The starting design is a 72-residue minibinder that lays two helices against a lipocalin from Paracoccaceae. Every structure and effect described here is a prediction, and none comes from measurement.

Target sequence: MRRLGLLVLLAACTARPEPVAVTRDLSRPVYSIAGFDAARLSGDWVQVAGFGDCAGGRLQVGARVAYDLCLASGRAAGEAQATGVPGRFETQDGGLWVLWADADNRTLVIGAPDGRIGAVLNRGADISPDRLTAARDILSFNGYDVERLRAY

Starting binder sequence: SEEIIKKIAEILLEELSELITKKPKYRKIAMELYFKLQDYLEMFEEMDEEEFIKLLKEVYEEIIKIKKEKNQ

Predicted complex (target, then binder):
Amino acid sequence: MRRLGLLVLLAACTARPEPVAVTRDLSRPVYSIAGFDAARLSGDWVQVAGFGDCAGGRLQVGARVAYDLCLASGRAAGEAQATGVPGRFETQDGGLWVLWADADNRTLVIGAPDGRIGAVLNRGADISPDRLTAARDILSFNGYDVERLRAY
Amino acid sequence: SEEIIKKIAEILLEELSELITKKPKYRKIAMELYFKLQDYLEMFEEMDEEEFIKLLKEVYEEIIKIKKEKNQ
């Protein structure tokens, strides 16, 4: 008699164990800022919170949008491409939409329906507790699992 | 005109963004109004102008009510 009890153990190796690092409820809608242009958001932004297990990154807004972000999928960098809708960009690492900017343009929340990019950006490394709480609540309203949000 | 209506909407969005930051007690309602107004702006070409103006008035009145209450 043959003993073939090991076949069951091999099936676990073929399973896709983790989905792509998506940190939001994909059934929830996401909206970008209407009517904003890049001139108001121009300059350097420090990533002060995110879903990745790395050092916080940065976003540079100008004639082009360059990112170097700590994402749930890991550190990712590139150049974002405008989509023709104000505040909506596409990258090789997912959509990059501006979800909210505070009235003083000092804090910025980015995300997208695909949930691959999710971050809180600030003009400096020091973000006030009120601004961070507002940014966290914006992410939560847009369906992000903010229990996984990390301050950097 | 359409340009004036959109400018008013942009002003109200800036006011709501300030409330989201500075008025924690009212943050949830301010976010709801903020994103509702954003959604209406995306559908502006498909909406009745009179219906959009009605939303602007409702948002404005709510902002004024919130600003008159003492922030906690």
């Amino acid at each position: 008699m043959r003993r073939l009890g090991l076949l069951v153990l091999l099936a676990a190796c073929t399973a896709r164990p983790e989905p792509v690092a998506v940190t939001r409820d994909l059934s929830r809608p996401v909206y970008s800022i209407a009517g904003f242009d890049a001139a108001r958001l121009s300059g350097d932004w420090v990533q002060v919170a995110g879903f990745g297990d790395c050092a916080g990154g940065r976003l540079q807004v100008g004639a082009r949008v360059a990112y170097d972000l700590c994402l749930a999928s890991g550190r990712a960098a590139g150049e974002a491409q405008a989509t023709g809708v104000p505040g909506r960009f596409e990258t090789q690492d997912g959509g990059l939409w501006v979800l909210w900017a505070d009235a003083d343009n000092r804090t910025l929340v980015i995300g997208a329906p695909d949930g691959r990019i999710g971050a809180v950006l600030n003009r400096g490394a020091d973000i006030s507790p009120d601004r961070l709480t507002a940014a966290r609540d914006i992410l939560s309203f847009n369906g992000y699992d903010v229990e996984r949000l990390r301050a950097y | 005109s359409e340009e004036i209506i959109k400018k008013i909407a942009e002003i109200l969005l800036e006011e709501l963004s300030e409330l989201i930051t500075k008025k924690p007690k009212y943050r949830k309602i301010a976010m709801e109004l903020y994103f509702k107004l954003q959604d209406y702006l995306e559908m502006f070409e498909e909406m009745d102008e009179e219906e959009f103006i009605k939303l602007l008035k409702e948002v404005y009145e709510e902002i004024i009510k919130i600003k008159k209450e003492k922030n906690q």

Helix 2 of the binder supplies most of the interface. Its M31 and F35 lie against I138 and F141 on a target helix, with E32 also touching F141 and R27 forming a salt bridge to target D137. Farther along, binder Q38, D39 and L41 meet the target loop running from Y31 to A34, and E42 pairs with target R88. From helix 1, E14 pairs with target R40, while S17 hydrogen-bonds to target W100 and to the backbone of A101 and A103. Binder I20 and Y34 also rest against that tryptophan.

Each mutant is made from, and compared with, the best design so far, called the parent.

## Mutant 1: K22Q

K22Q leaves predicted binding about the same. Neither lysine nor glutamine at this helix 1 position keeps a steady contact with the target, which may be why removing the charge matters little. The parent keeps K22.

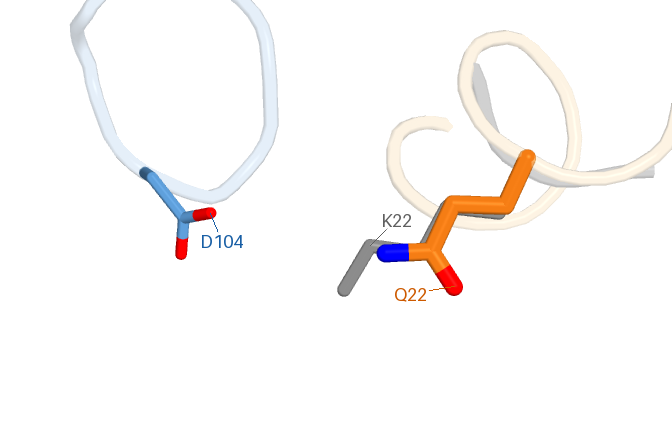
K22Q is shown with target D104, the old side chain in gray, the new one in orange and the target in blue. The close-ups each come from a single predicted structure, whose polar contacts are dashed; a bond that most other predictions lack is treated as absent in the text.

## Mutant 2: E32D

E32D comes out about level with the parent in the prediction. The glutamate on helix 2 lies against target F141, whereas the shorter aspartate only grazes it. Target Y31 also trades its contact with binder F35 for one with E42. Close packing at position 32 appears dispensable, and the substitution is not kept.

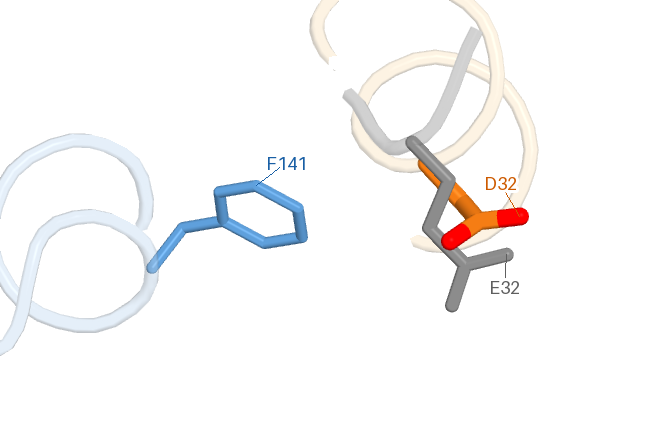
E32D is shown with target F141.

## Mutant 3: R27Y+E42V

R27Y+E42V is predicted to diminish binding greatly. In the parent, these helix 2 residues form salt bridges to target D137 and R88 respectively, which neither tyrosine nor valine can do. The mutant cannot be placed reliably on the target, so its contacts are unknown. Lost charge pairing is a plausible cause, though the two effects cannot be separated. Both substitutions are dropped.

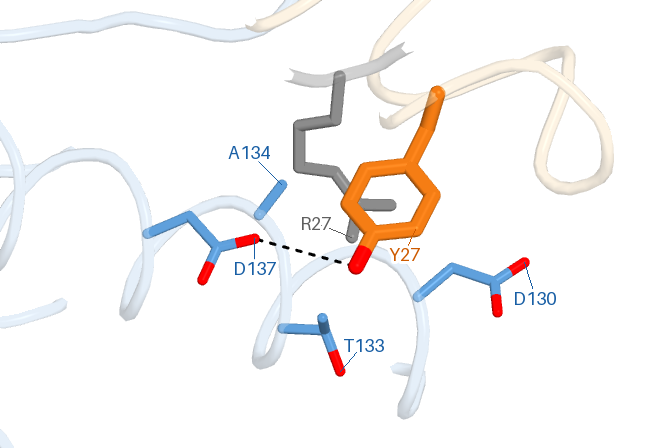
R27Y is shown with target D130, T133, A134 and D137.

## Mutant 4: D39E

D39E comes out far ahead in the prediction and becomes the parent. Either acid reaches from helix 2 to target Y31, but glutamate is longer by a methylene. Elsewhere, binder T21 gains contact with target W100, R27 bridges to target D130, and F35 moves from target Y31 to N142. Binder Q38 lets go of target I33 and the A34 backbone. The extra reach may let the whole binder settle differently while keeping its hold on Y31.

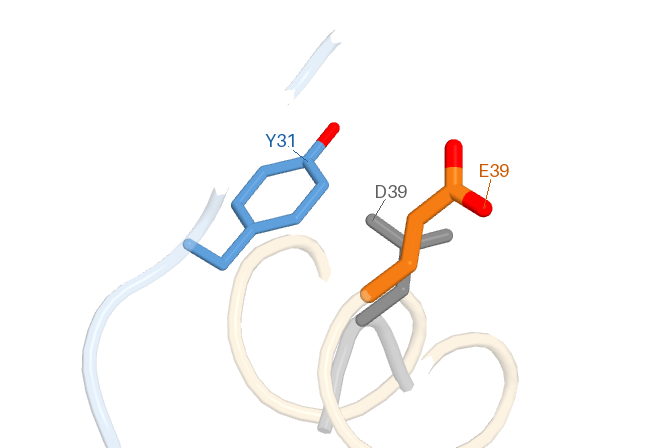
D39E is shown with target Y31.

## Mutant 5: E32R

With E32R, predicted binding is essentially unchanged. Arginine only brushes target F141, where glutamate sits more closely. Since this position accepts both shortening and charge reversal, it probably contributes little. E32 stays.

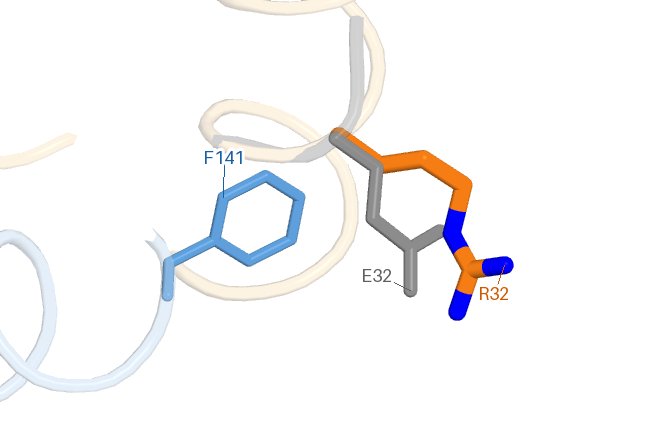
E32R is shown with target F141.

## Mutant 6: E39Y

E39Y comes out behind in the prediction. Tyrosine still meets target Y31, but the recently gained contacts from binder T21, R27 and F35 to target W100, D130 and N142 disappear. Binder Q38 returns to target I33 and the A34 backbone. A bulky neutral ring seems not to support the seating that glutamate allows, so E39 remains.

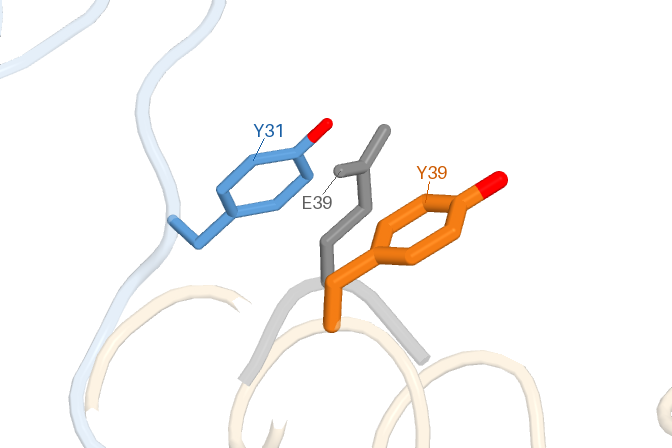
E39Y is shown with target Y31.

## Mutant 7: P24Y+R27I

Together, P24Y+R27I are predicted to diminish binding. In the binder's loop, proline hardly reaches target D130, while tyrosine spreads across target W100, D102, D130, R131 and A134 and hydrogen-bonds to D102. Isoleucine at 27 exchanges the D130 salt bridge for nonpolar contact with target W100, A134 and I138.

The binder shifts, and helix 1 loses the E14 bridge to target R40 and the S17 hydrogen bonds to target W100 and A101. The new packing may be too small a return for those polar anchors. Neither substitution is carried forward.

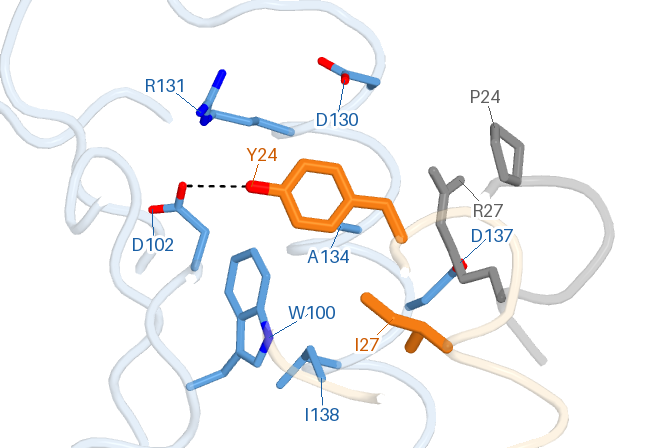
P24Y+R27I is shown with target W100, D102, D130, R131, A134, D137 and I138.

## Mutant 8: E10N

The prediction puts E10N behind the parent. Both side chains on helix 1 merely skim target G35, so local contacts do not explain the result. Farther away, binder T21 moves from target W100 to R131, and Q38 swaps its hydrogen bond from the target's S32 backbone to that of A34. The parent is unchanged.

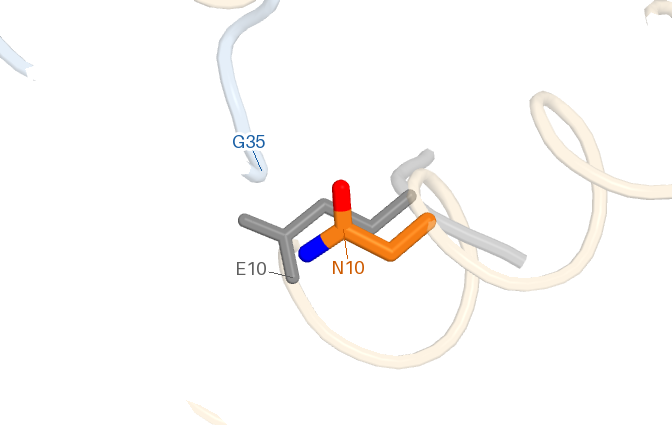
E10N is shown with target G35.

## Mutant 9: E39F

E39F is predicted to diminish binding and is set aside. Phenylalanine keeps contact with target Y31, but binder T21 again leaves target W100 and R27 loses its bridge to target D130. The resemblance to E39Y suggests that the tyrosine hydroxyl is not the problem, and that a long, flexible acid suits this site better than a ring.

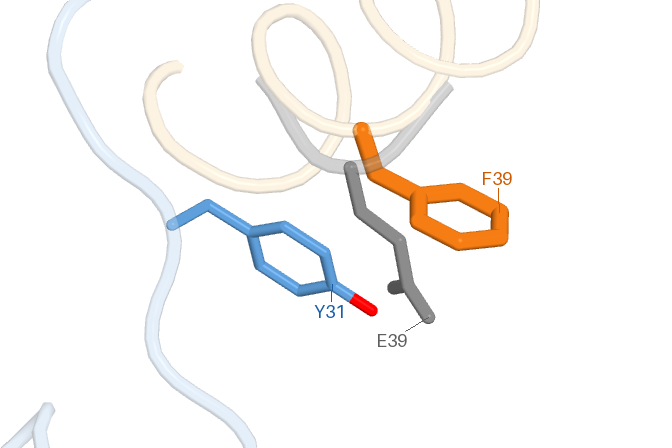
E39F is shown with target Y31.

## Mutant 10: E10K

E10K makes no appreciable difference in the prediction, and E10 stays. Lysine lightly touches target A34 instead of G35, while binder Q38 adds a hydrogen bond to the target's Y31 backbone and contact with I33. Because charge reversal is tolerated, loss of the negative charge is unlikely to explain E10N.

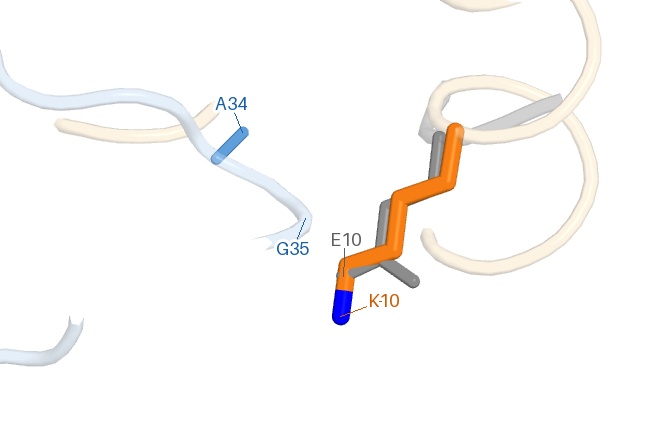
E10K is shown with target A34 and G35.

## Mutant 11: F35M+E39K

F35M+E39K falls far behind in the prediction. Methionine retains the phenylalanine's contacts with target I138 and F141 but not N142. Lysine still lies along target Y31, and binder R27 loses its bridge to target D130. Removing a ring from the hydrophobic patch and reversing the charge at 39 could each be costly, but their shares are unresolved. The pair is discarded.

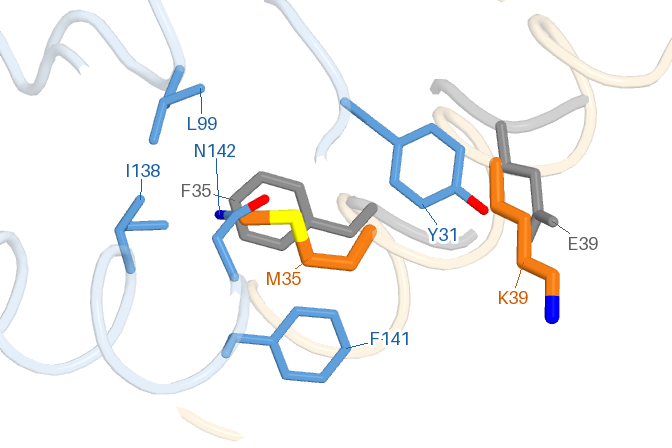
F35M+E39K is shown with target Y31, L99, I138, F141 and N142.

## Mutant 12: F35H+L41I

F35H+L41I is predicted to diminish binding. Histidine rests against target Y31 and abandons I138, F141 and N142, while isoleucine at 41 sits more firmly on target A34 than leucine does. Binder T21 loses target W100, and R27 its bridge to target D130. The smaller, more polar ring probably suits the hydrophobic patch less well, although L41I may contribute. The parent stands.

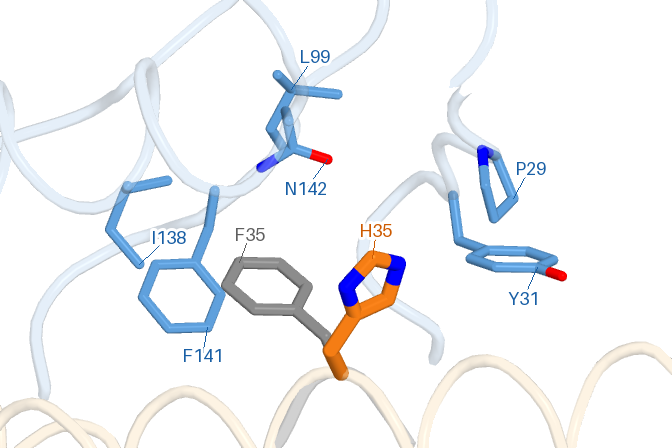
F35H is shown with target P29, Y31, L99, I138, F141 and N142.

## Mutant 13: T21V+Q38N

T21V+Q38N is predicted to boost binding, and both substitutions pass into the parent. On helix 1, valine keeps contact with target W100 while replacing a hydroxyl with a methyl. On helix 2, glutamine touches target Y31 and hydrogen-bonds to the S32 backbone; asparagine bonds to the backbone of both S32 and A34 and nestles against I33 and A34.

Binder L41 also closes onto target A34, although I20 leaves target W100 and R27 loses its bridge to target D130. The shorter amide may fit the loop more snugly, but its effect is not isolated from the valine's.

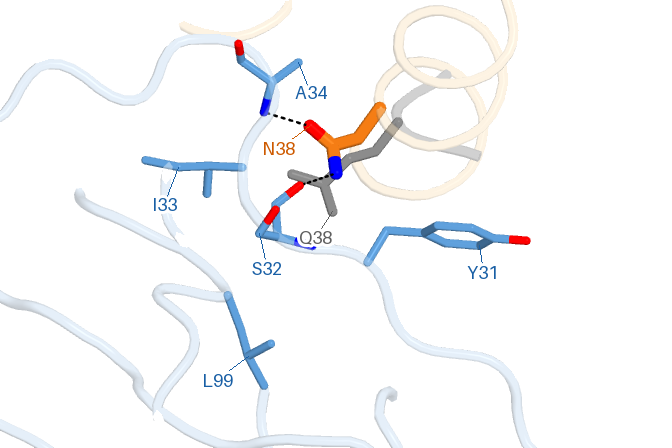
Q38N is shown with target Y31, S32, I33, A34 and L99.

## Mutant 14: A9L+N38E

In the prediction, A9L+N38E comes out behind. Position 9 on helix 1 has no lasting target contact with either side chain. Glutamate at 38 retains target I33 and A34, including the A34 backbone hydrogen bond, but loses the bond to S32. An amide can both donate and accept hydrogen bonds whereas a carboxylate only accepts, which may matter here, though A9L cannot be excluded. Neither is kept.

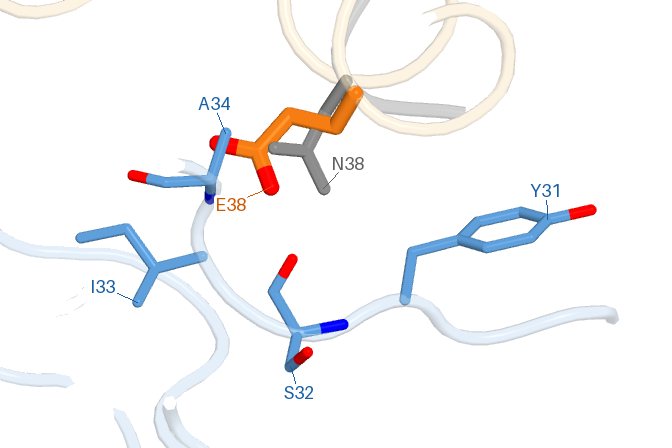
N38E is shown with target Y31, S32, I33 and A34.

## Mutant 15: M31F+N38W

M31F+N38W is expected to diminish binding. Phenylalanine at 31 keeps target I138 and F141 but exchanges D137 for Y31. Tryptophan at 38 reaches target I33, G35 and F36 without the asparagine's backbone hydrogen bonds. Meanwhile, binder F35 comes away from target I138 and F141. The added bulk seems to push helix 2 out of its seat, and the parent is retained.

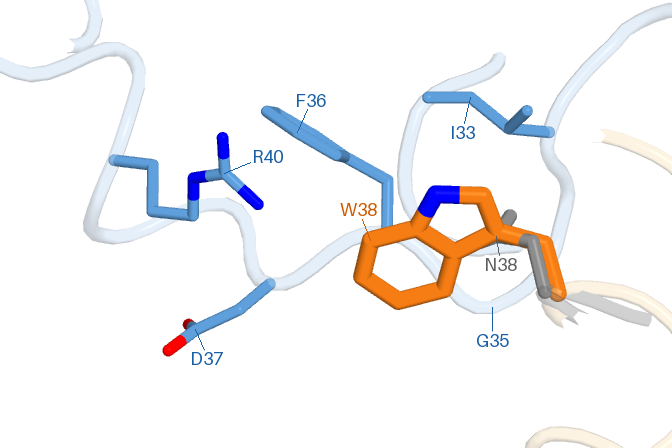
N38W is shown with target I33, G35, F36, D37 and R40, with the old binder laid onto the new pose.

## Mutant 16: L41K

L41K comes out far behind in the prediction, so L41 stays. Both side chains on helix 2 contact target A34, and the contacts alone do not account for so large a change. One possibility is that lysine's charged tip loses access to water beside the alanine without finding a partner to compensate.

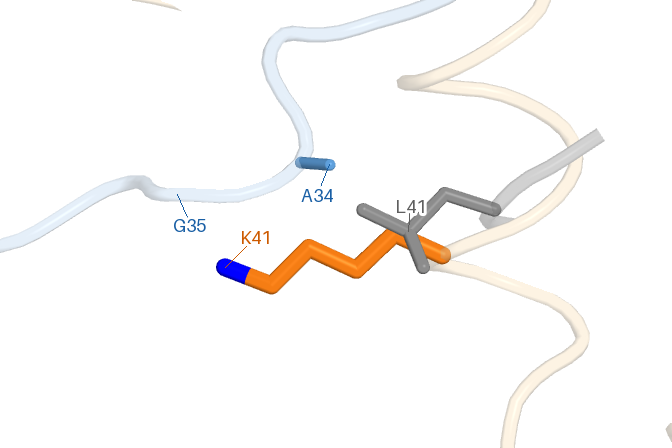
L41K is shown with target A34 and G35.

## Mutant 17: N38L+E39Y

The pair N38L+E39Y is predicted to diminish binding. Leucine covers the target loop from Y31 to A34, but its side chain cannot hydrogen-bond to the backbone. Tyrosine at 39 keeps target Y31, and binder L41 loses target A34. E39Y alone also trails an earlier parent, so the leucine's own cost is uncertain. Both are dropped.

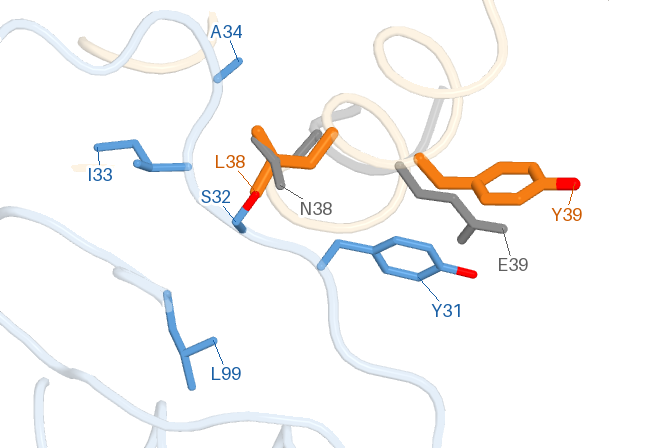
N38L+E39Y is shown with target Y31, S32, I33, A34 and L99.

## Mutant 18: F35Y

F35Y comes out ahead in the prediction and becomes the parent. Tyrosine preserves the ring's contacts with target I138 and F141, adds Y31, and hydrogen-bonds to target N142 and the L99 backbone. Binder V21, R27 and Y34 gain target D130, T133 and I33 respectively, while E42 leaves target Y31. The likely benefit is a hydroxyl that finds polar partners beside the hydrophobic patch without disturbing the packing.

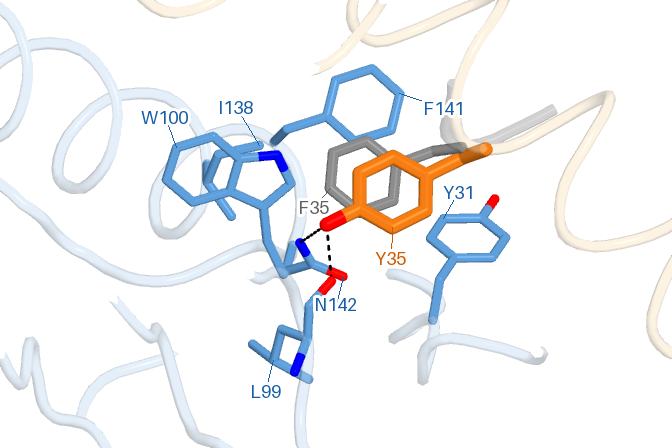
F35Y is shown with target Y31, L99, W100, I138, F141 and N142.

## Mutant 19: Y35W

Y35W is predicted to diminish binding sharply and is not kept. Tryptophan touches target Y31, L99, W100, I138 and F141, yet the hydrogen bonds to L99 and N142 are gone. Binder N38 also loses its bond to the target's S32 backbone. The larger ring apparently cannot reproduce the hydroxyl's geometry and may unsettle its neighbours.

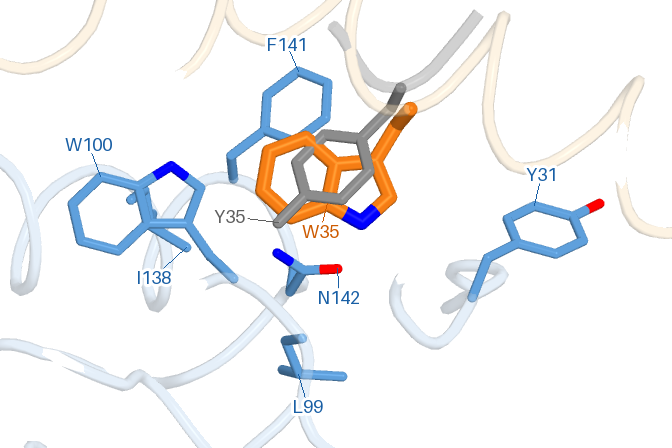
Y35W is shown with target Y31, L99, W100, I138, F141 and N142.

## Final design

The best design is mutant 18, which carries T21V+F35Y+Q38N+D39E. It comes out far ahead of the start in the prediction, and its interface is modelled with confidence.

Final binder sequence: SEEIIKKIAEILLEELSELIVKKPKYRKIAMELYYKLNEYLEMFEEMDEEEFIKLLKEVYEEIIKIKKEKNQ

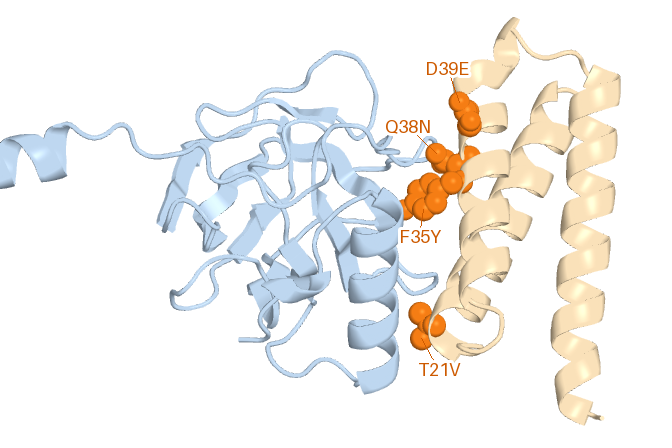
The final complex is shown with the target in pale blue, the binder in pale orange and the side chains that differ from the start as orange spheres.

## What this target wants

The predictions favor a hydrophobic centre with well-placed hydrogen bonds. Binder I20, M31 and Y35 cover the target's I138 and F141 patch, while S17, V21 and Y34 surround target W100. Position 35 does best as tyrosine, which combines ring packing with bonds to target L99 and N142. Phenylalanine is less favored there, and tryptophan much less.

Along the target loop from Y31 to A34, the predictions favor a short amide at binder position 38, glutamate over aspartate or an aromatic ring at 39, and nonpolar leucine over lysine at 41. The support for N38 is shared with V21, since they enter together.

Around the rim, the favored design keeps salt bridges from binder E14, R27 and E42 to target R40, D137 and R88, though none is tested alone. Binder positions 22 and 32 tolerate the substitutions tried, and position 10 gives mixed results. The changes to avoid are lysine at 41, removing the charges at 27 and 42 together, and bulky side chains that gain surface contact at the expense of existing hydrogen bonds.